# Shaping a Minibinder Against an Actinomycete Thioesterase Domain

The starting design is a 75-residue minibinder that lays its first strand along a strand of its target, a thioesterase domain-containing protein from Actinomycetes.

Target sequence: MREPFRTRIKVRHYELDTLGHLNHAVYHSYGEVSRLELMELAGGLNSGMRDANLAFVLLESHIVFRRELRAGDVVDVTCDAKFGTGKTFHMDSNIYKVDGTLSAEITCTLGLMDLERRKLVDDPRGRIERAGVDLKVLSTSE

Starting binder sequence: SPSGFFRLEITIKVVLNEDLDDDLEDLIEAQDEALARLADALNSGLLAVPGEFVIEVPNDDGDVAAKVEVTWKPE

A model of the two together, with the target as the first chain:
């Protein structure tokens, strides 16, 4: 069984709210960091995507918070893509403290934008594969 | 406080129009603005007790381009 991609992040003091906990909006940014690093690893930011006038668009981010984080905490932020049959797909992230504690669950819904036509692509999985994206890198279920 | 009673959930949603002709940069900007407004609200301590609220971010035409829904749900 393949483990999902992960990025290690240390919580910085300037990311805290007035109560000394990681600002809840910053959890979204941690998910974005992992998602962008995974996309880069898979070739999703490559010249094939640019030449095809394709871009990923985040449509929805849903976050469930389970444990606060504080300055000096170190977390692993996972990311894994899951493709369906429609115009949208998911890139979900979990945030774990290094002791294994689940701190947050992030579900992201994305589309693939055809920048010339300014429309979501009907088959995002097929289109990014043809653009040179490695689906097995993006997704543990591919 | 016992984490088993309520759980904070936050949804940030981009509101697509059917045309999408004028909005890609506006959609990104609206999402960034929604995150900034959420961060400000949380830093001001406005979420002191469980409840629900919505932040709506308009585009230049006054239509809602993005929104943040904040909910405390029972576990």
């Amino acid at each position: 069984m393949r483990e999902p991609f992960r990025t290690r992040i240390k919580v910085r003091h300037y990311e805290l709210d007035t109560l000394g906990h990681l600002n809840h909006a910053v959890y979204h940014s941690y998910g974005e960091v992992s998602r962008l690093e995974l996309m880069e690893l898979a070739g999703g930011l490559n010249s094939g995507m640019r030449d095809a006038n394709l871009a990923f668009v985040l449509l929805e981010s849903h976050i469930v918070f389970r444990r606060e984080l504080r300055a000096g905490d170190v977390v692993d932020v996972t990311c894994d893509a899951k493709f369906g049959t429609g115009k949208t797909f998911h890139m979900d992230s979990n945030i774990y403290k290094v002791d294994g504690t689940l701190s947050a669950e992030i579900t992201c819904t994305l589309g693939l934008m055809d920048l010339e036509r300014r429309k979501l692509v009907d088959d995002p999985r097929g289109r990014i594969e043809r653009a040179g994206v490695d689906l097995k890198v993006l997704s543990t279920s591919e | 406080s016992p984490s088993g009673f309520f759980r904070l959930e936050i949804t940030i949603k981009v509101v697509l129009n059917e045309d999408l002709d004028d909005d890609l940069e506006d959609l990104i900007e609206a999402q960034d603005e929604a995150l900034a407004r959420l961060a400000d609200a949380l830093n001001s301590g406005l979420l002191a007790v469980p409840g629900e609220f919505v932040i709506e971010v308009p585009n230049d035409d006054g239509d809602v381009a993005a929104k943040v829904e904040v909910t405390w749900k029972p576990e």

Binder residues L8, I10, I12 and V14 form backbone hydrogen bonds with target F65, I63, S61 and L59, respectively. The binder's first helix runs alongside, reaching from target L115 to target N23.

All structures and binding effects described here are computed predictions, not laboratory measurements. Each candidate is made from, and compared with, the best design so far, called the template. Residues belong to the binder unless identified as the target's.

## 1. Q31M

Helix residue Q31 rests against target L58. With methionine there, the candidate underperforms in silico. No reliable bound arrangement emerges, so contacts cannot explain the loss.

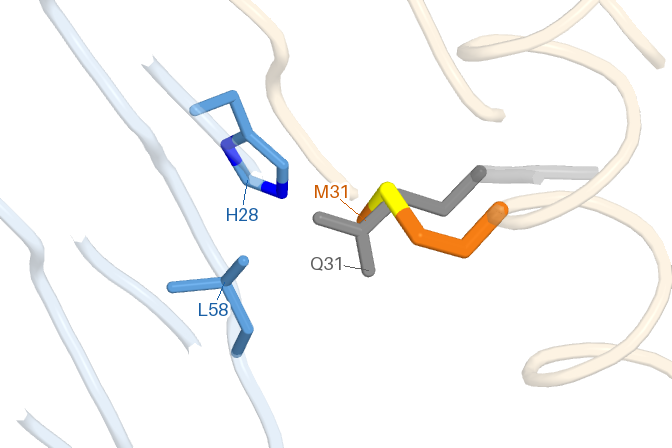
Q31M near target H28 and L58, with the old side chain gray, the new one orange and target residues blue. Each close-up shows one of several predicted models, with close polar atoms joined by dashes; the text counts only contacts that most of the models share.

## 2. L35K/E75D

L35 packs against target H28 from the helix, while terminal E75 has no stable contact. The pair is predicted to weaken binding, and the binder's placement becomes uncertain. Putting a charge at a packing site may be costly, though neither change is tested alone.

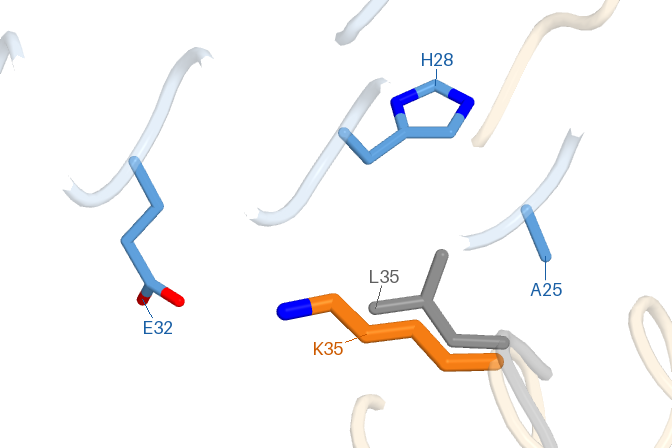
L35K with target A25, H28 and E32.

## 3. F6V/D22V

Both positions lie in loops: F6 has no lasting contact, and D22 grazes target R118. This candidate outperforms the start by a wide margin in silico and becomes the template.

V22 packs against target M113, and the V6 backbone hydrogen-bonds to target H24. Nearby, F5, E18 and D21 gain contacts with target F65, K119 and R118, respectively. Valine plausibly suits the nonpolar methionine, and both loops may settle better, but the credit cannot be divided.

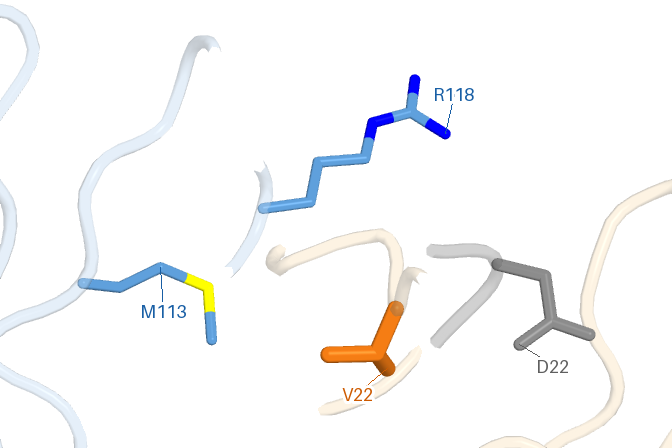
D22V with target M113 and R118.

## 4. G4D/Q31Y

Loop residue G4 skims target L19 and H21, and Q31 now hydrogen-bonds to the backbone of target L58. Predicted binding weakens, so the template stays. D4 gains a salt bridge with target R67, but Y31 offers only packing, and F5 loses target H21, H24 and F65. These losses may outweigh the new charge pair.

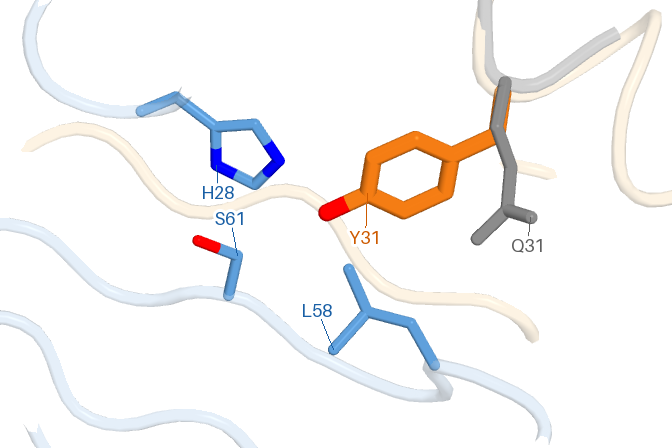
Q31Y with target H28, L58 and S61.

## 5. N43D

N43, in the helix, lightly contacts target D17, T18 and N23. Aspartate leaves predicted binding essentially unchanged and is not kept. It brushes the same residues and target L16, perhaps too loosely for its charge to matter.

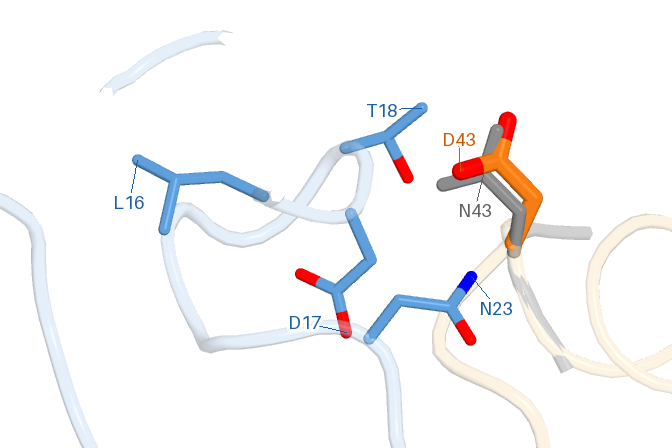
N43D with target L16, D17, T18 and N23.

## 6. L42D

Helix residue L42 lies against target H24 and A25. The change is predicted to strengthen binding greatly and enters the template.

D42 hydrogen-bonds to both the backbone and side chain of target H24, while packing against target D17, N23 and H24. A short carboxylate can accept hydrogen bonds that leucine cannot, which probably more than repays the repulsion from target D17.

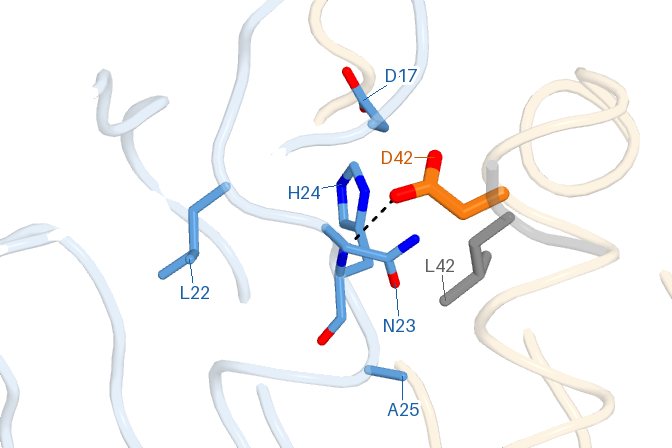
L42D with target D17, N23, H24 and A25.

## 7. E9I/D42Y

Strand residue E9 hydrogen-bonds to target H62 and touches target V64, while D42 bonds to target H24. The candidate underperforms in silico. I9 merely packs against target H62, and Y42 bonds to target D17 instead; N43 also loses its bond to target T18. Disrupted polar pairing at either site could be responsible.

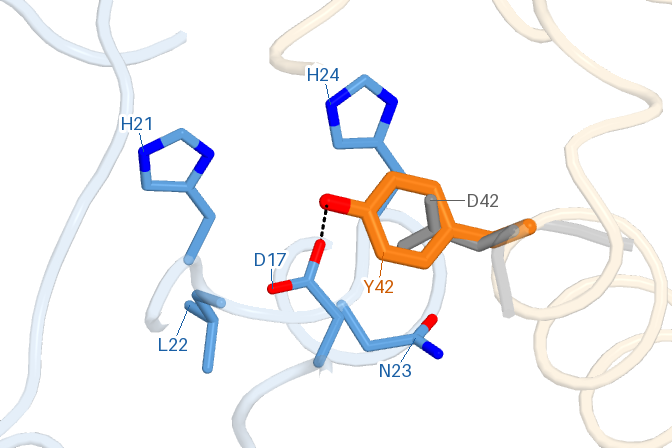
D42Y with target D17, N23 and H24.

## 8. R7W/L8F

Loop residue R7 sits near the like charge of target R66, and L8 packs against target H24 and F65. In silico, the candidate is level with the template, which stands. W7 lies against target V64 and R66, and F8 preserves leucine's contacts. Losses at F5 and V6, including their hold on target H24, may offset the relief of repulsion.

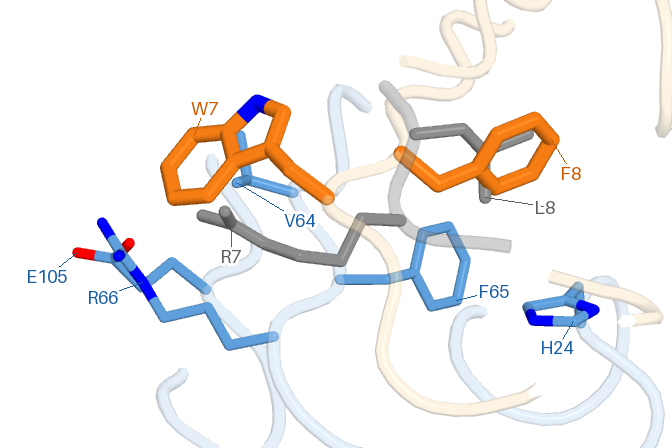
R7W/L8F with target H24, V64, F65 and R66.

## 9. L8K/L24F

L8 meets target H24 and F65, while helix residue L24 meets target V57 and L115. Predicted binding holds about steady, and neither change is retained. K8 keeps leucine's contacts, presumably through its hydrocarbon stem and backbone. F24 additionally reaches target A55 and M113, but hydrogen bonds lost at V6 and E9 may cancel any benefit.

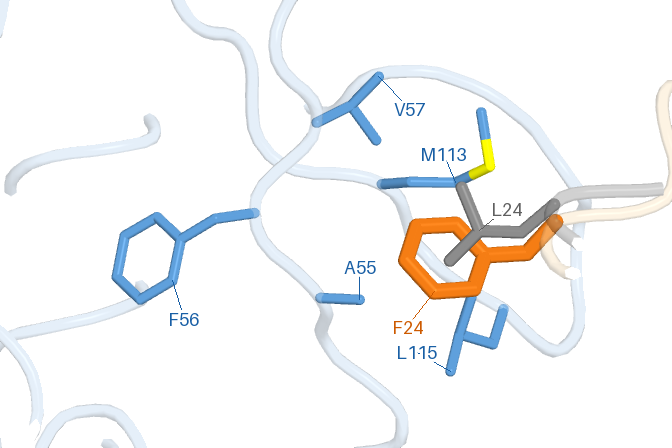
L24F with target A55, V57, M113 and L115.

## 10. F5Y/L8F

Loop residue F5 nestles among target H21, H24, F65, R67 and E68, and L8 adjoins target H24 and F65. The candidate roughly matches the template in silico without replacing it. F8 maintains its position's contacts, but Y5 packs only against target R66, and V6 and E9 lose hydrogen bonds. The contacts do not explain this tolerance.

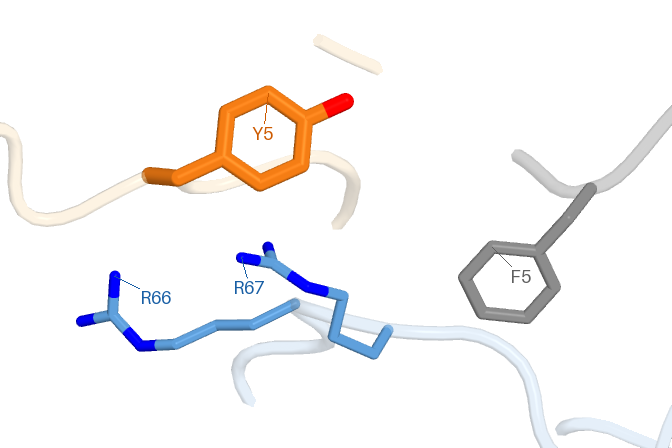
F5Y with target R66 and R67, the old binder superimposed on the new pose.

## 11. I12Q/V14N

I12 and V14 pair with the backbones of target S61 and L59, and V14 also packs against that leucine. These changes are predicted to weaken binding. The pairing survives, and N14 even adds a hydrogen bond to the backbone of target L58. Beta-branched, nonpolar residues may support this strand better than amides, which are costly to remove from water.

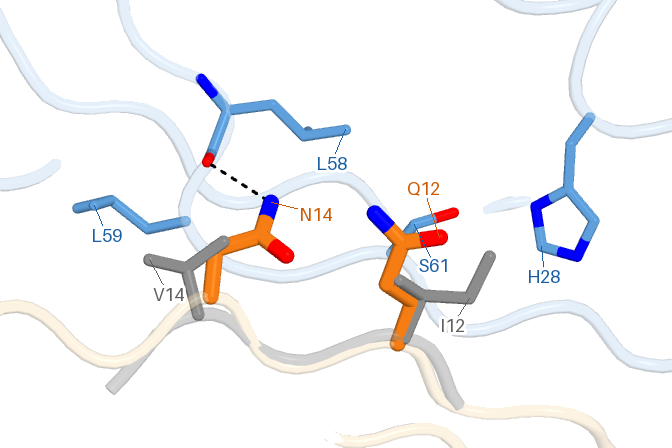
I12Q/V14N with target H28, L58, L59 and S61.

## 12. L8G/I12M

L8 contacts target H24 and F65, and I12 pairs with target S61. The candidate outperforms the template in silico and takes its place.

Both backbone bonds persist, although G8 gives up side-chain packing. F5 now reaches target Y27, and R7 packs against target R66. Glycine may give the neighboring loop room to settle, but a contribution from M12 cannot be excluded.

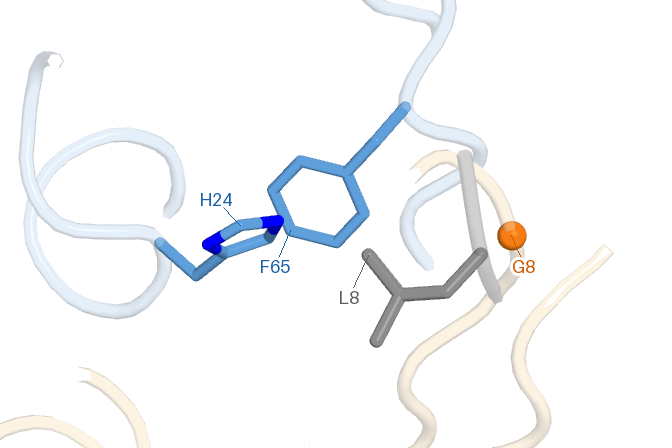
L8G with target H24 and F65.

## 13. I10V/L20Y

I10 pairs with target I63 and leans on target F65; loop residue L20 grazes target K119. Little changes in predicted binding, so the template remains. V10 reproduces isoleucine's contacts, and Y20 stays peripheral, which likely accounts for the tie.

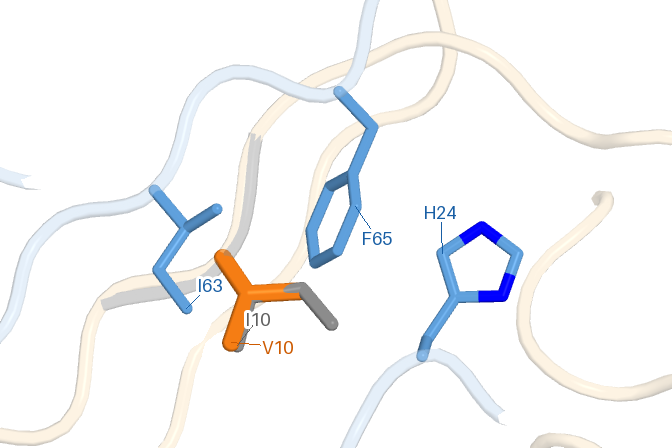
I10V with target H24, I63 and F65.

## 14. R7V

R7 now rests on target F65 and R66. Valine is about neutral in silico and is not adopted. It scarcely reaches either residue, suggesting that arginine's packing adds little net benefit beside another positive charge.

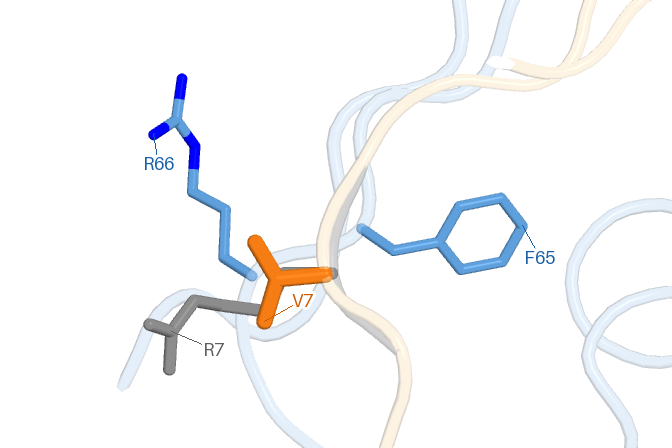
R7V with target F65 and R66.

## 15. Q31H/D42K

Q31 hydrogen-bonds to target L58, and D42 to target H24. Together, the replacements underperform in silico. Packing replaces those bonds, although K42 gains a salt bridge with target D17. Well-placed hydrogen bonds appear to matter more here than complementary charge, but either change could cause the decline.

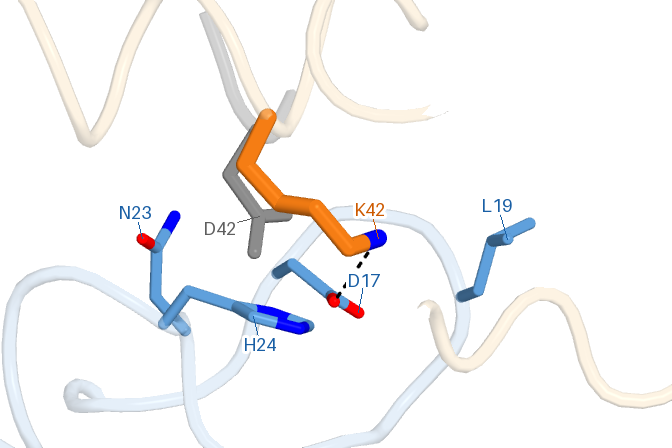
D42K with target D17, L19, N23 and H24.

## 16. L16W/N43Q

Binder strand residue L16 touches target L120, while N43 contacts target D17 and bonds to the backbone of target T18. Predicted binding is comparable, and the template is kept. W16 adds packing against target L59, and Q43 bonds to the backbones of target L16 and T18. D21, however, loses target R118 and K119, possibly balancing the gains.

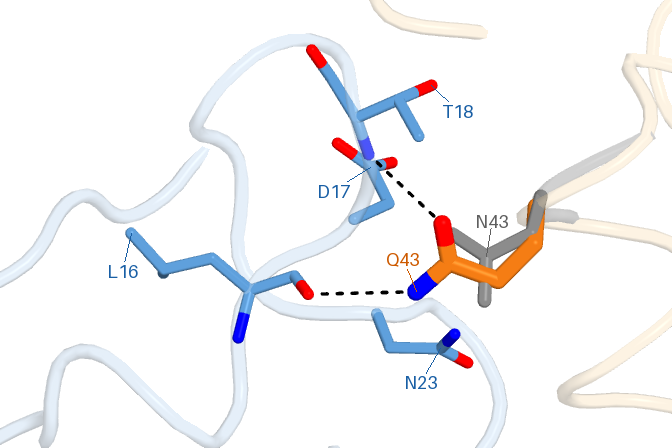
N43Q with target L16, D17, T18 and N23.

## 17. F5Y/V14Y

F5 occupies the site lined by target H24, Y27 and F65, and V14 sits against target L59. The double change is predicted to weaken binding. Y5 hydrogen-bonds to target Y27 but loses target F65, while Y14 spreads across target L58, L59 and E60.

Elsewhere, D21 loses its salt bridge and L24 leaves target V57. Since F5Y is tolerated in candidate 10, losing valine is the likelier cause, though the templates differ.

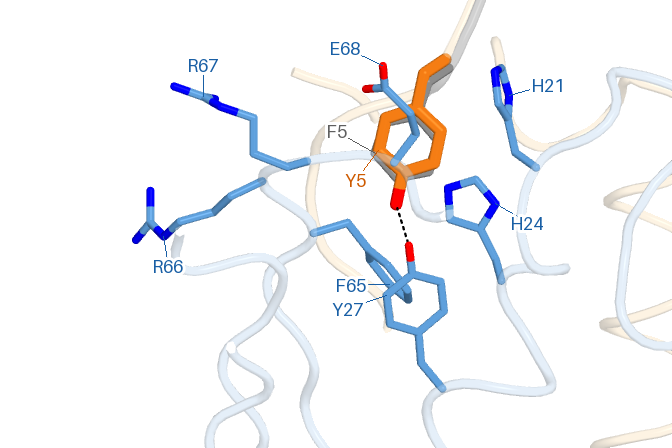
F5Y with target H21, H24, Y27, F65, R67 and E68.

## 18. D21E/A39T

D21 packs against target R118 and forms a salt bridge with target K119; the A39 backbone bonds to target N23. The candidate performs much like the template in silico and is set aside. E21 loses the salt bridge while T39 adds packing against target N23, effects that may be small or compensating.

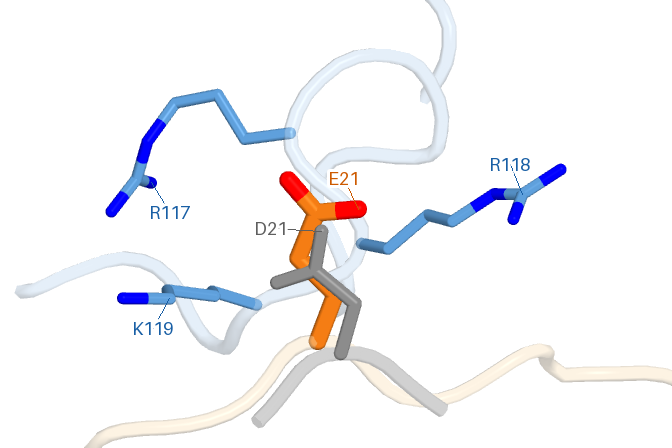
D21E with target R117, R118 and K119.

## 19. L24Y/A39G

In the helix, L24 contacts target V57 and L115, and A39 bonds to target N23. No appreciable shift in predicted binding follows, and the template stands. Y24 adds target A55 and M113 and a hydrogen bond to the backbone of target F56, while G39 keeps its backbone bond. Glycine's poor helix propensity may offset these gains, or leucine may already suffice.

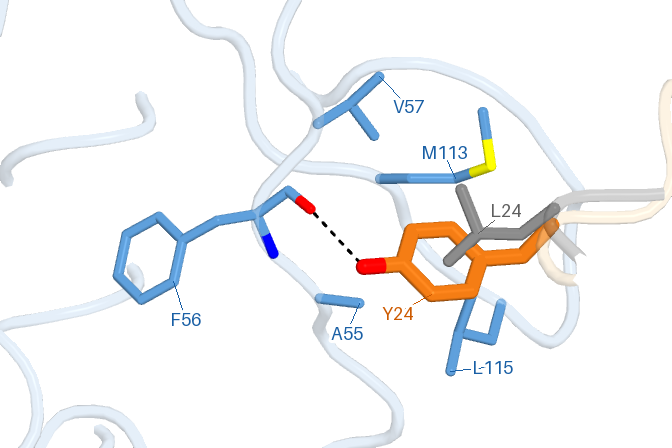
L24Y with target A55, F56, V57, M113 and L115.

## The best design and what the target favors

Candidate 12 is the best overall. It carries F6V/L8G/I12M/D22V/L42D, far outperforms the start in silico, and has a confidently modelled interface.

Final binder sequence: SPSGFVRGEITMKVVLNEDLDVDLEDLIEAQDEALARLADADNSGLLAVPGEFVIEVPNDDGDVAAKVEVTWKPE

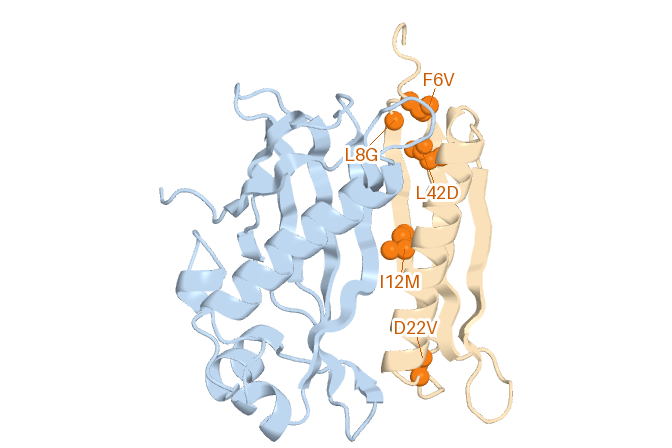
The final complex, with the target pale blue, the binder pale orange and side chains that differ from the start as orange spheres.

The predictions favor a binder that pairs its backbone, through positions 8, 10, 12 and 14, with the target strand spanning L59 to F65. Position 8 accepts varied residues and does best as glycine alongside M12. Nonpolar side chains suit the other three, with compact valine at 14. Flanking the strand, aromatic F5 fills the site around target H24, Y27 and F65, while V6 and V22 are favored as a pair.

Along the helix, the favored pattern is nonpolar packing at 24 and 35, glutamine at 31 to reach the backbone of target L58, and aspartate at 42 to hydrogen-bond with target H24. That aspartate provides the only large gain traceable to a single change.

The predictions disfavor replacing Q31, placing lysine at 35, putting amides at 12 and 14 or tyrosine at 14, and exchanging D42 for tyrosine or lysine, although most of this evidence comes from paired changes. Larger aromatics at 7, 16 and 24 add contacts without improving predicted binding in the combinations tried, so preserving strand pairing and the helix's hydrogen bonds takes priority over adding bulk.